# An antibody Fv against a Pseudonocardiaceae carrier domain-containing protein

The target is a carrier domain-containing protein from Pseudonocardiaceae: MSAQPFHLEDLMDILEDKAGLPAADRTTDASLTLEAAGLDSLAFLAVQAALETRYGFELPDEGLQHAPFADLVAAVNERLDQVNVA

The starting Fv, numbered sequentially along each chain, is: VH: QVQLQQWGAGLLKPSETLSLTCGVYGESLSKSIWSWVRQPPGKRLEWIGEIFRAGYTNYHPSLKSRVTISLDMSKNQFSLNLTSVTAADTAVYFCARIGSSNSNNIDPWGQGTLVTVSS VL: DIQMTQSPSFVSASVGDRVTITCRASQGIENFLAWYQQKPGKAPKLVIYAADNLQSGVPSRFSGSGSGTEFTLTISSLQPEDFATYYCQHFSSPSSFGQGTKLEIK

Every structure and outcome described here is predicted, and none rests on a measurement.

## Heavy and light loops facing the target

The first trial combines heavy Y56I with light E30A. Heavy Y56, in CDR-H2, lies against target P60, G63 and L64 and hydrogen bonds to D71, while light E30 grazes target T53. Predicted binding is weaker, and the starting design remains the reference, the best design so far. The variant has no reliable placement. Isoleucine lacks both the ring and the hydroxyl of tyrosine, a plausible cost, although the light replacement may contribute.

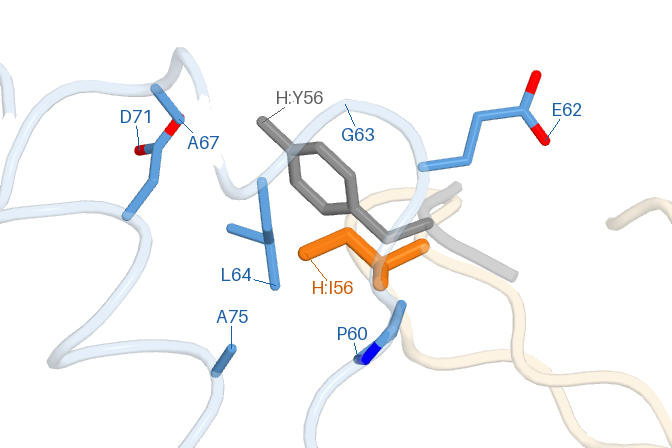
Heavy Y56I is overlaid on the earlier pose near target P60, G63, L64 and D71, with the old side chain gray, the new orange and target residues blue. Here and below, any dashes link polar atoms that lie close in one sampled model; only those that persist from model to model count as bonds in the text.

Light S93G removes a CDR-L3 side chain at a position that only brushes target E58. The replacement is predicted to be tolerated, without gain, and the reference stands. Glycine makes faint contact with target E52 and E58, and the serine hydroxyl appears dispensable.

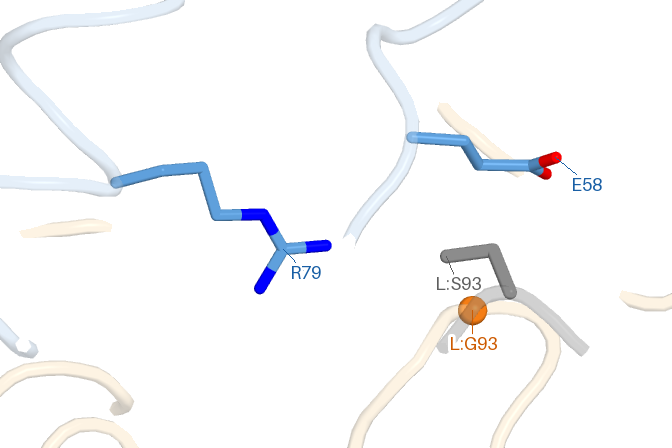
Light S93G is shown beside target E58 and R79.

In heavy R53L/G99N, the original arginine rests against target E78 and hydrogen bonds to it through its own backbone, while the glycine skims target Q82. This variant is less likely to bind, by the model, and its position is uncertain. Leucine could keep a backbone bond but offers the glutamate no positive charge; asparagine may also restrict CDR-H3.

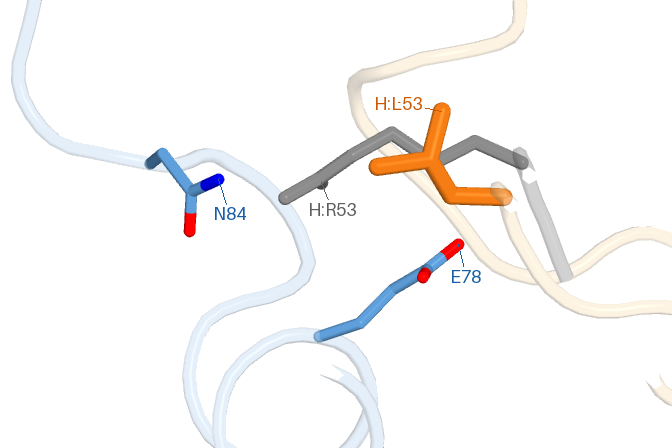
Heavy R53L is overlaid on the earlier pose near target E78 and N84.

Heavy I33V comes next, with light F91R. The isoleucine packs against target E78 and R79, and the phenylalanine just reaches target G56 and R79. The pair is expected to hurt. No dependable complex emerges, but a smaller valine could loosen packing, and a new arginine could repel target R79.

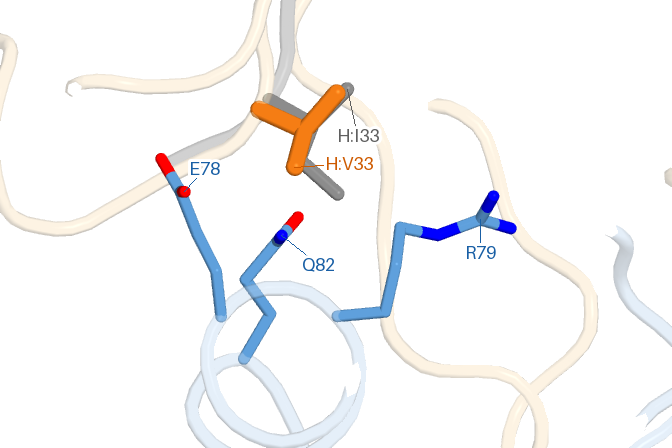
Heavy I33V is shown with target E78, R79 and Q82.

Light S93G/P94R alters neighbors in CDR-L3: the serine near target E58 and a proline without stable target contact. The combination is predicted to be advantageous and becomes the reference. Both new residues lightly touch target E58, and the glycine also reaches target R79. Since light S93G alone is neutral, P94R probably supplies the gain, at least alongside glycine. Its charge may suit this acidic target loop, or removing proline may free the backbone.

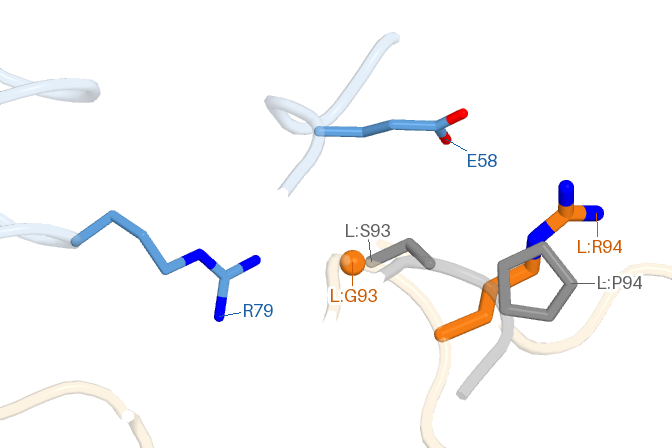
Light S93G/P94R is shown near target E58 and R79.

## The CDR-H2 aromatics and surrounding loops

Heavy F52D replaces a ring that contacts target P60, A75, E78 and R79. Predicted binding is much weaker, and the model cannot settle on a pose. Aspartate probably forfeits nonpolar packing while bringing a negative charge close to target E78.

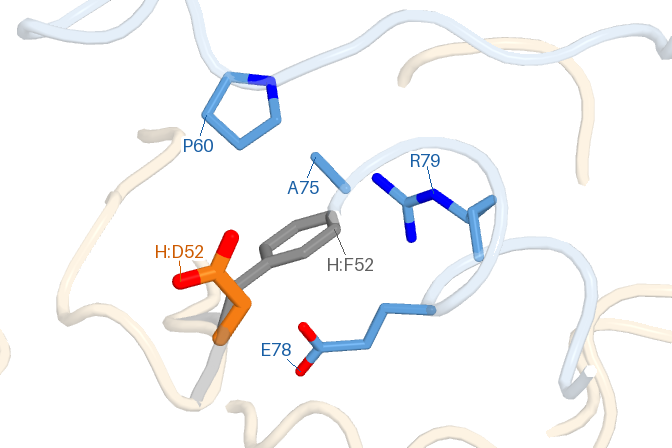
Heavy F52D is overlaid on the earlier pose among target P60, A75, E78 and R79.

Heavy F52Y/Y56M changes that same ring together with the tyrosine, which in this reference covers target P60, G63, L64, A67 and D71 and hydrogen bonds to the last. The result is far inferior by the score, with no trustworthy placement. Methionine cannot reproduce the hydroxyl bond, and an added hydroxyl at heavy 52 may not fit. The trial does not separate these possibilities.

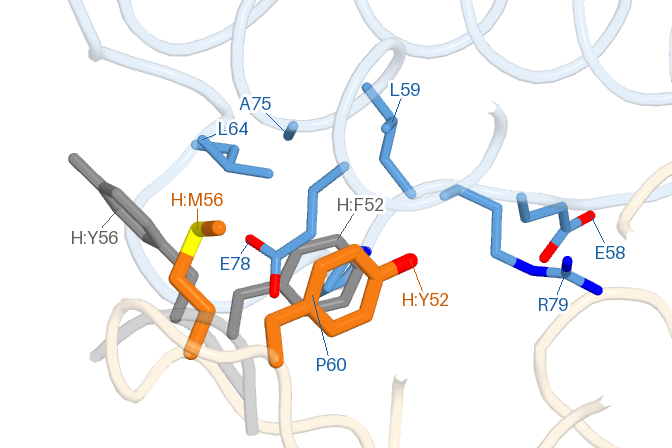
Heavy F52Y/Y56M is shown with target P60, L64, A75, E78 and R79.

Heavy S100L and light S92Y enlarge two serines. The heavy one grazes target D81, and the light one grazes target G56, F57 and R79. Together they are predicted to be damaging. The bound arrangement is unresolved, so crowding by the larger side chains is only a guess.

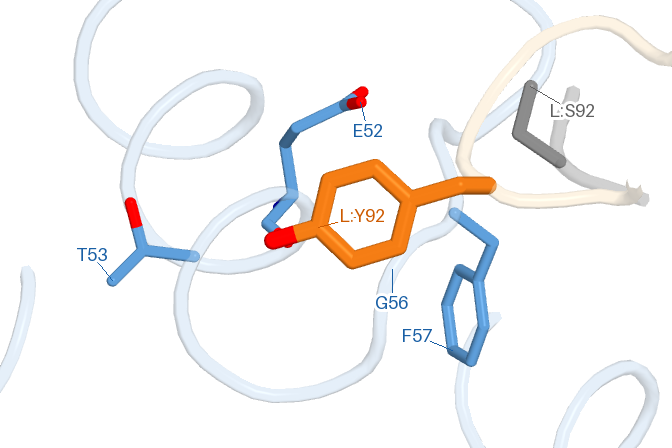
Light S92Y is overlaid on the earlier pose near target E52, T53, G56 and F57.

Heavy T57K is paired with light F32V. The threonine skirts target P60, D61 and E62, whereas the phenylalanine lies on target Y55 and G56. By the model, this design is less likely to bind. Lysine keeps only the same marginal contacts, valine has no persistent partner, and heavy R53 loses its packing against target E78. Lost aromatic coverage, with no new salt bridge to offset it, is a reasonable explanation.

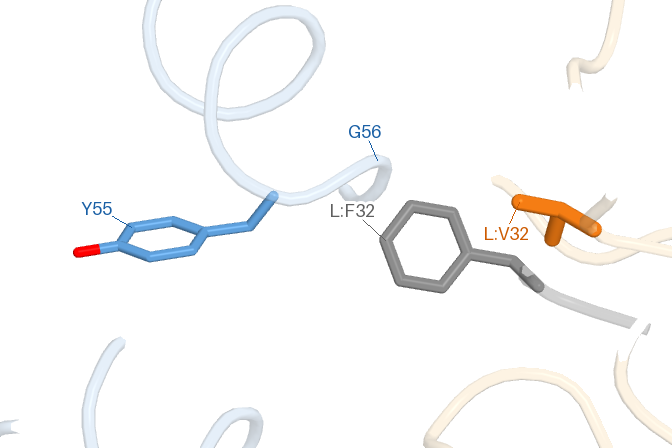
Light F32V is shown beside target Y55 and G56.

Heavy S30L/Y56S replaces a serine that has no regular target contact and the tyrosine that bonds to target D71. The pair is expected to hurt greatly, and no credible pose results. All three variants lacking heavy Y56 fare poorly, which suggests that its ring and long-reaching hydroxyl matter, although each carries a second replacement.

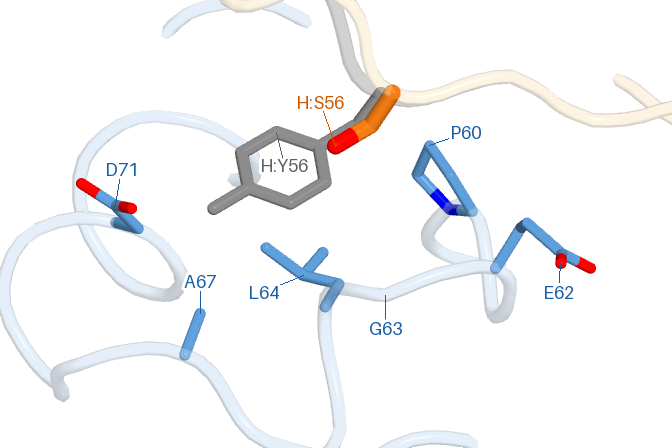
Heavy Y56S is overlaid on the earlier pose near target P60, L64, A67 and D71.

## CDR-H3 and the flanks of CDR-H2

Heavy T57I/N102S concerns two peripheral residues, the threonine beside target P60, D61 and E62 and an asparagine that brushes target D81. The variant is inferior by the score. Isoleucine retains only a slight touch on target P60, and serine has no lasting contact. Such small differences do not readily explain the loss.

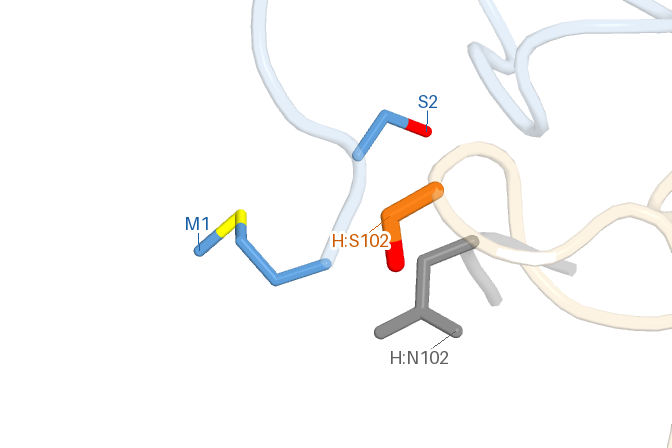
Heavy N102S is shown with target M1 and S2.

Heavy N102G, on its own, removes the side chain near target D81. Predicted binding is essentially unchanged, so the reference is kept. Glycine makes glancing contact with target Y55, and the asparagine seems to contribute little.

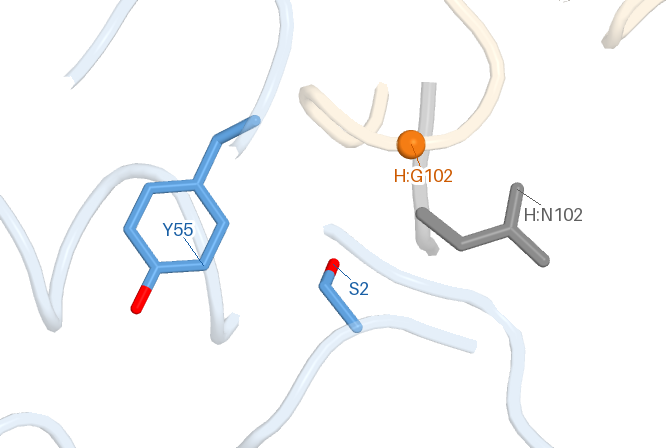
Heavy N102G is shown near target S2 and Y55, with the old binder overlaid on the new pose.

Heavy R53W puts an indole in place of the arginine that packs against and bonds to target E78. This is predicted to be severely damaging, and the variant cannot be placed with confidence. Together with the earlier leucine variant, it suggests that hydrophobic bulk is a poor substitute for a flexible, positive side chain beside this glutamate.

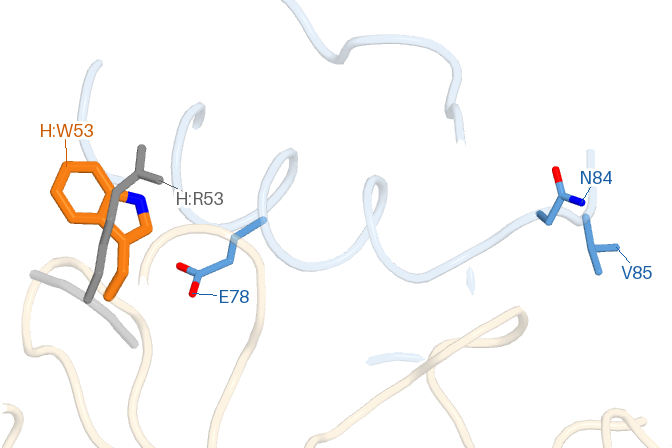
Heavy R53W is shown near target E78, N84 and V85.

Heavy I106G strips the side chain from a CDR-H3 residue with no sustained target contact. Predicted binding is much stronger, and this design becomes the reference. Glycine does not engage the target either, but the pose shifts. Light Q27 gains a hydrogen bond to target E52, light E30 settles against target Y55 and G56, and heavy F52 loses its packing on target R79. The effect is presumably indirect: less bulk or more backbone freedom may let the Fv seat differently.

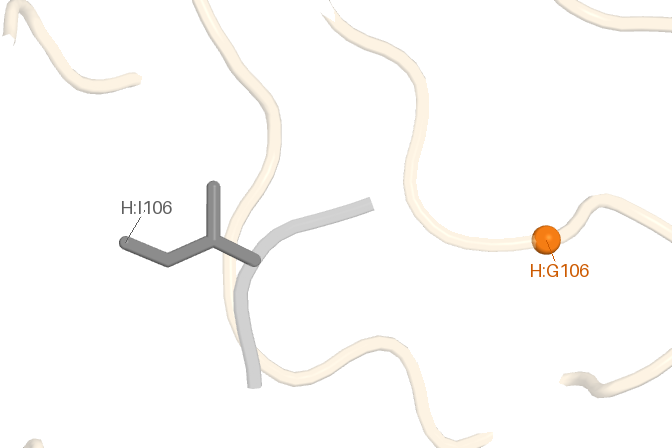
Heavy I106G is shown with the old binder overlaid on the new pose and no target residue close enough to draw.

## CDR-H1, CDR-L1 and their neighbors

In heavy S32R/F52L, the original serine just reaches target E78, and the phenylalanine now contacts target P60, A75 and E78. The combination is expected to hurt. Arginine forms a salt bridge with target D81 and leucine keeps the ring's partners, but light Q27 loses its bond to target E52. Leucine may fill the site less well; in any case, a new salt bridge does not guarantee a better design.

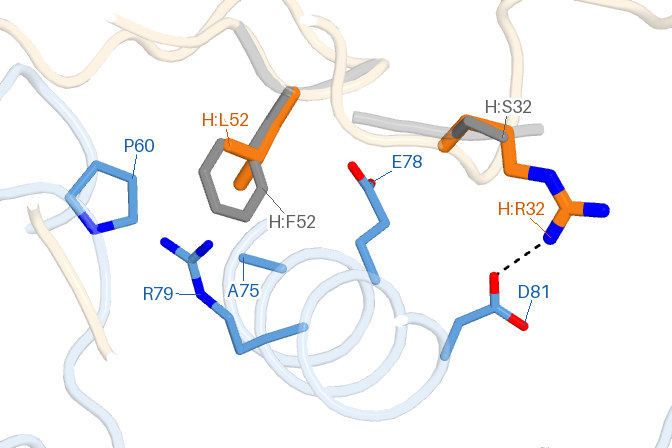
Heavy S32R/F52L is shown with target P60, A75, E78, R79 and D81.

Heavy I33V returns, this time with light F32N. In the reference, the isoleucine meets target E78, R79 and Q82, and the phenylalanine meets target F57, R79 and V83. Predicted binding is weaker. Valine holds only target E78, while asparagine touches target V83 and bonds to the backbone of target G56. Heavy F52 regains target R79, but light N31 and A50 lose target V83. Reduced packing from the smaller side chains probably outweighs the new bond.

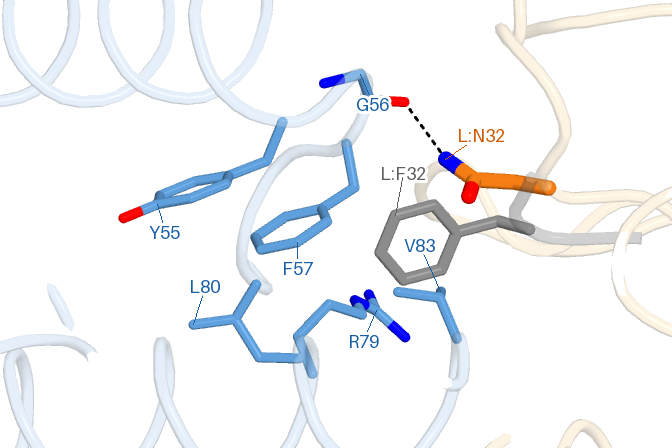
Light F32N is shown among target Y55, G56, F57, R79 and V83.

Light E30W/F91Y replaces a glutamate lying against target Y55 and G56, and a phenylalanine that contacts target Q82 and V83 and bonds through its backbone to target R79. The variant is superior by the score and becomes the reference. Tryptophan extends across target R54, Y55 and G56, while tyrosine keeps target V83. Heavy F52 recovers target R79, and heavy S100 packs against target V83 and bonds to its backbone. In exchange, light Q27, N31 and F32 lose their contacts with target E52, V83 and R79, respectively. Broader packing or removal of a negative charge near an acidic target may help, but neither replacement is tested alone.

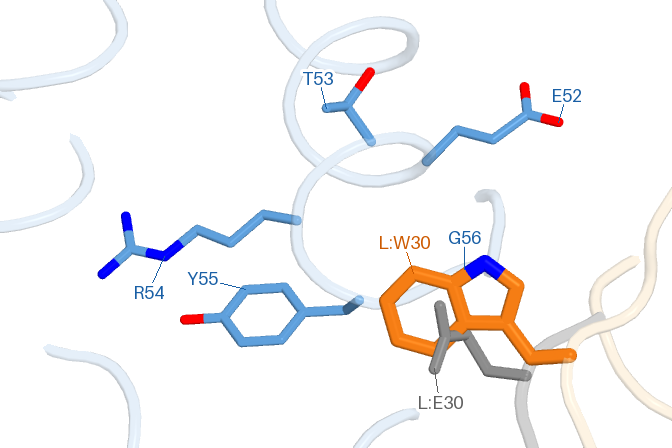
Light E30W is shown beside target E52 through G56.

Light W30R exchanges the indole on target R54, Y55 and G56 for a positive side chain. It is predicted to be tolerated, with no clear difference, and the reference keeps tryptophan. Arginine bonds to the backbone of target E52 and T53 and still rests on target G56. Polar contacts apparently make up for lost packing, so a ring does not seem essential here.

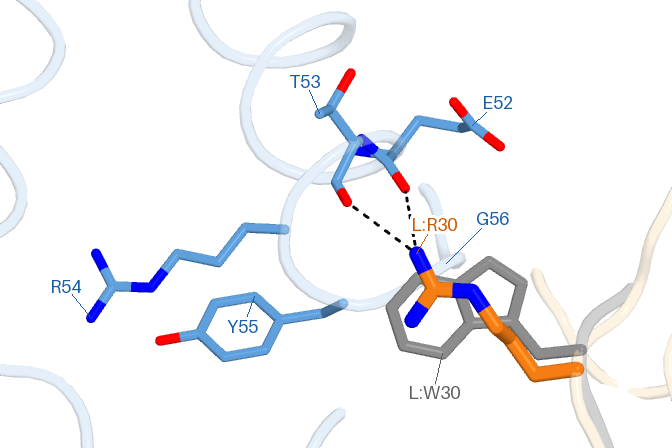
Light W30R is shown beside target E52 through G56.

## The whole interface

The best design overall carries heavy I106G and light E30W/F91Y/S93G/P94R. It has a confidently modelled interface and much stronger predicted binding than the start: VH: QVQLQQWGAGLLKPSETLSLTCGVYGESLSKSIWSWVRQPPGKRLEWIGEIFRAGYTNYHPSLKSRVTISLDMSKNQFSLNLTSVTAADTAVYFCARIGSSNSNNGDPWGQGTLVTVSS VL: DIQMTQSPSFVSASVGDRVTITCRASQGIWNFLAWYQQKPGKAPKLVIYAADNLQSGVPSRFSGSGSGTEFTLTISSLQPEDFATYYCQHYSGRSSFGQGTKLEIK

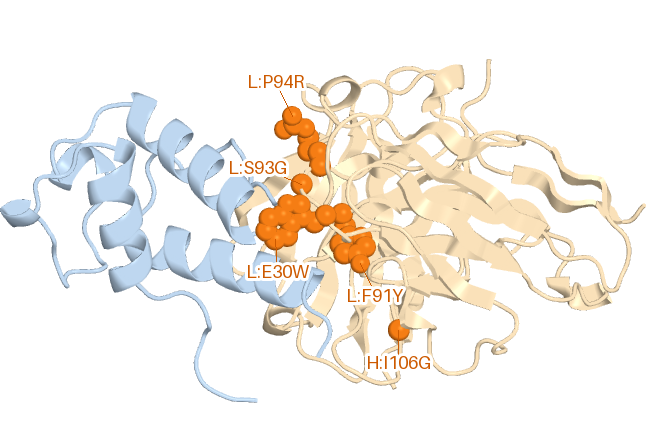
The final complex shows the target in pale blue, the binder in pale orange and side chains that differ from the start as orange spheres.

The predictions favor preserving the heavy chain's central contacts. Heavy F52 supplies a nonpolar ring between target P60 and the helix bearing A75, E78 and R79, and heavy Y56 supplies a ring whose hydroxyl reaches target D71. Heavy I33 adds branched bulk against that helix. Complementary charges surround this patch: in the final model, heavy R53, E50 and K64 pair with target E78, R79 and E62, respectively, and light R94 pairs with target D61.

On the light side, the predictions favor an aromatic residue at 32, against target Y55 through F57 and V83, and a large one at 30, either tryptophan or arginine. Light Y91 and heavy S100 also meet target V83. Glycine is favored at heavy 106, although it makes no steady contact.

The clearest things to avoid are aspartate at heavy 52 and tryptophan at heavy 53. Paired replacements also argue, less directly, against giving up heavy Y56, shrinking heavy I33 or light F32, or enlarging heavy S100 and light S92 together.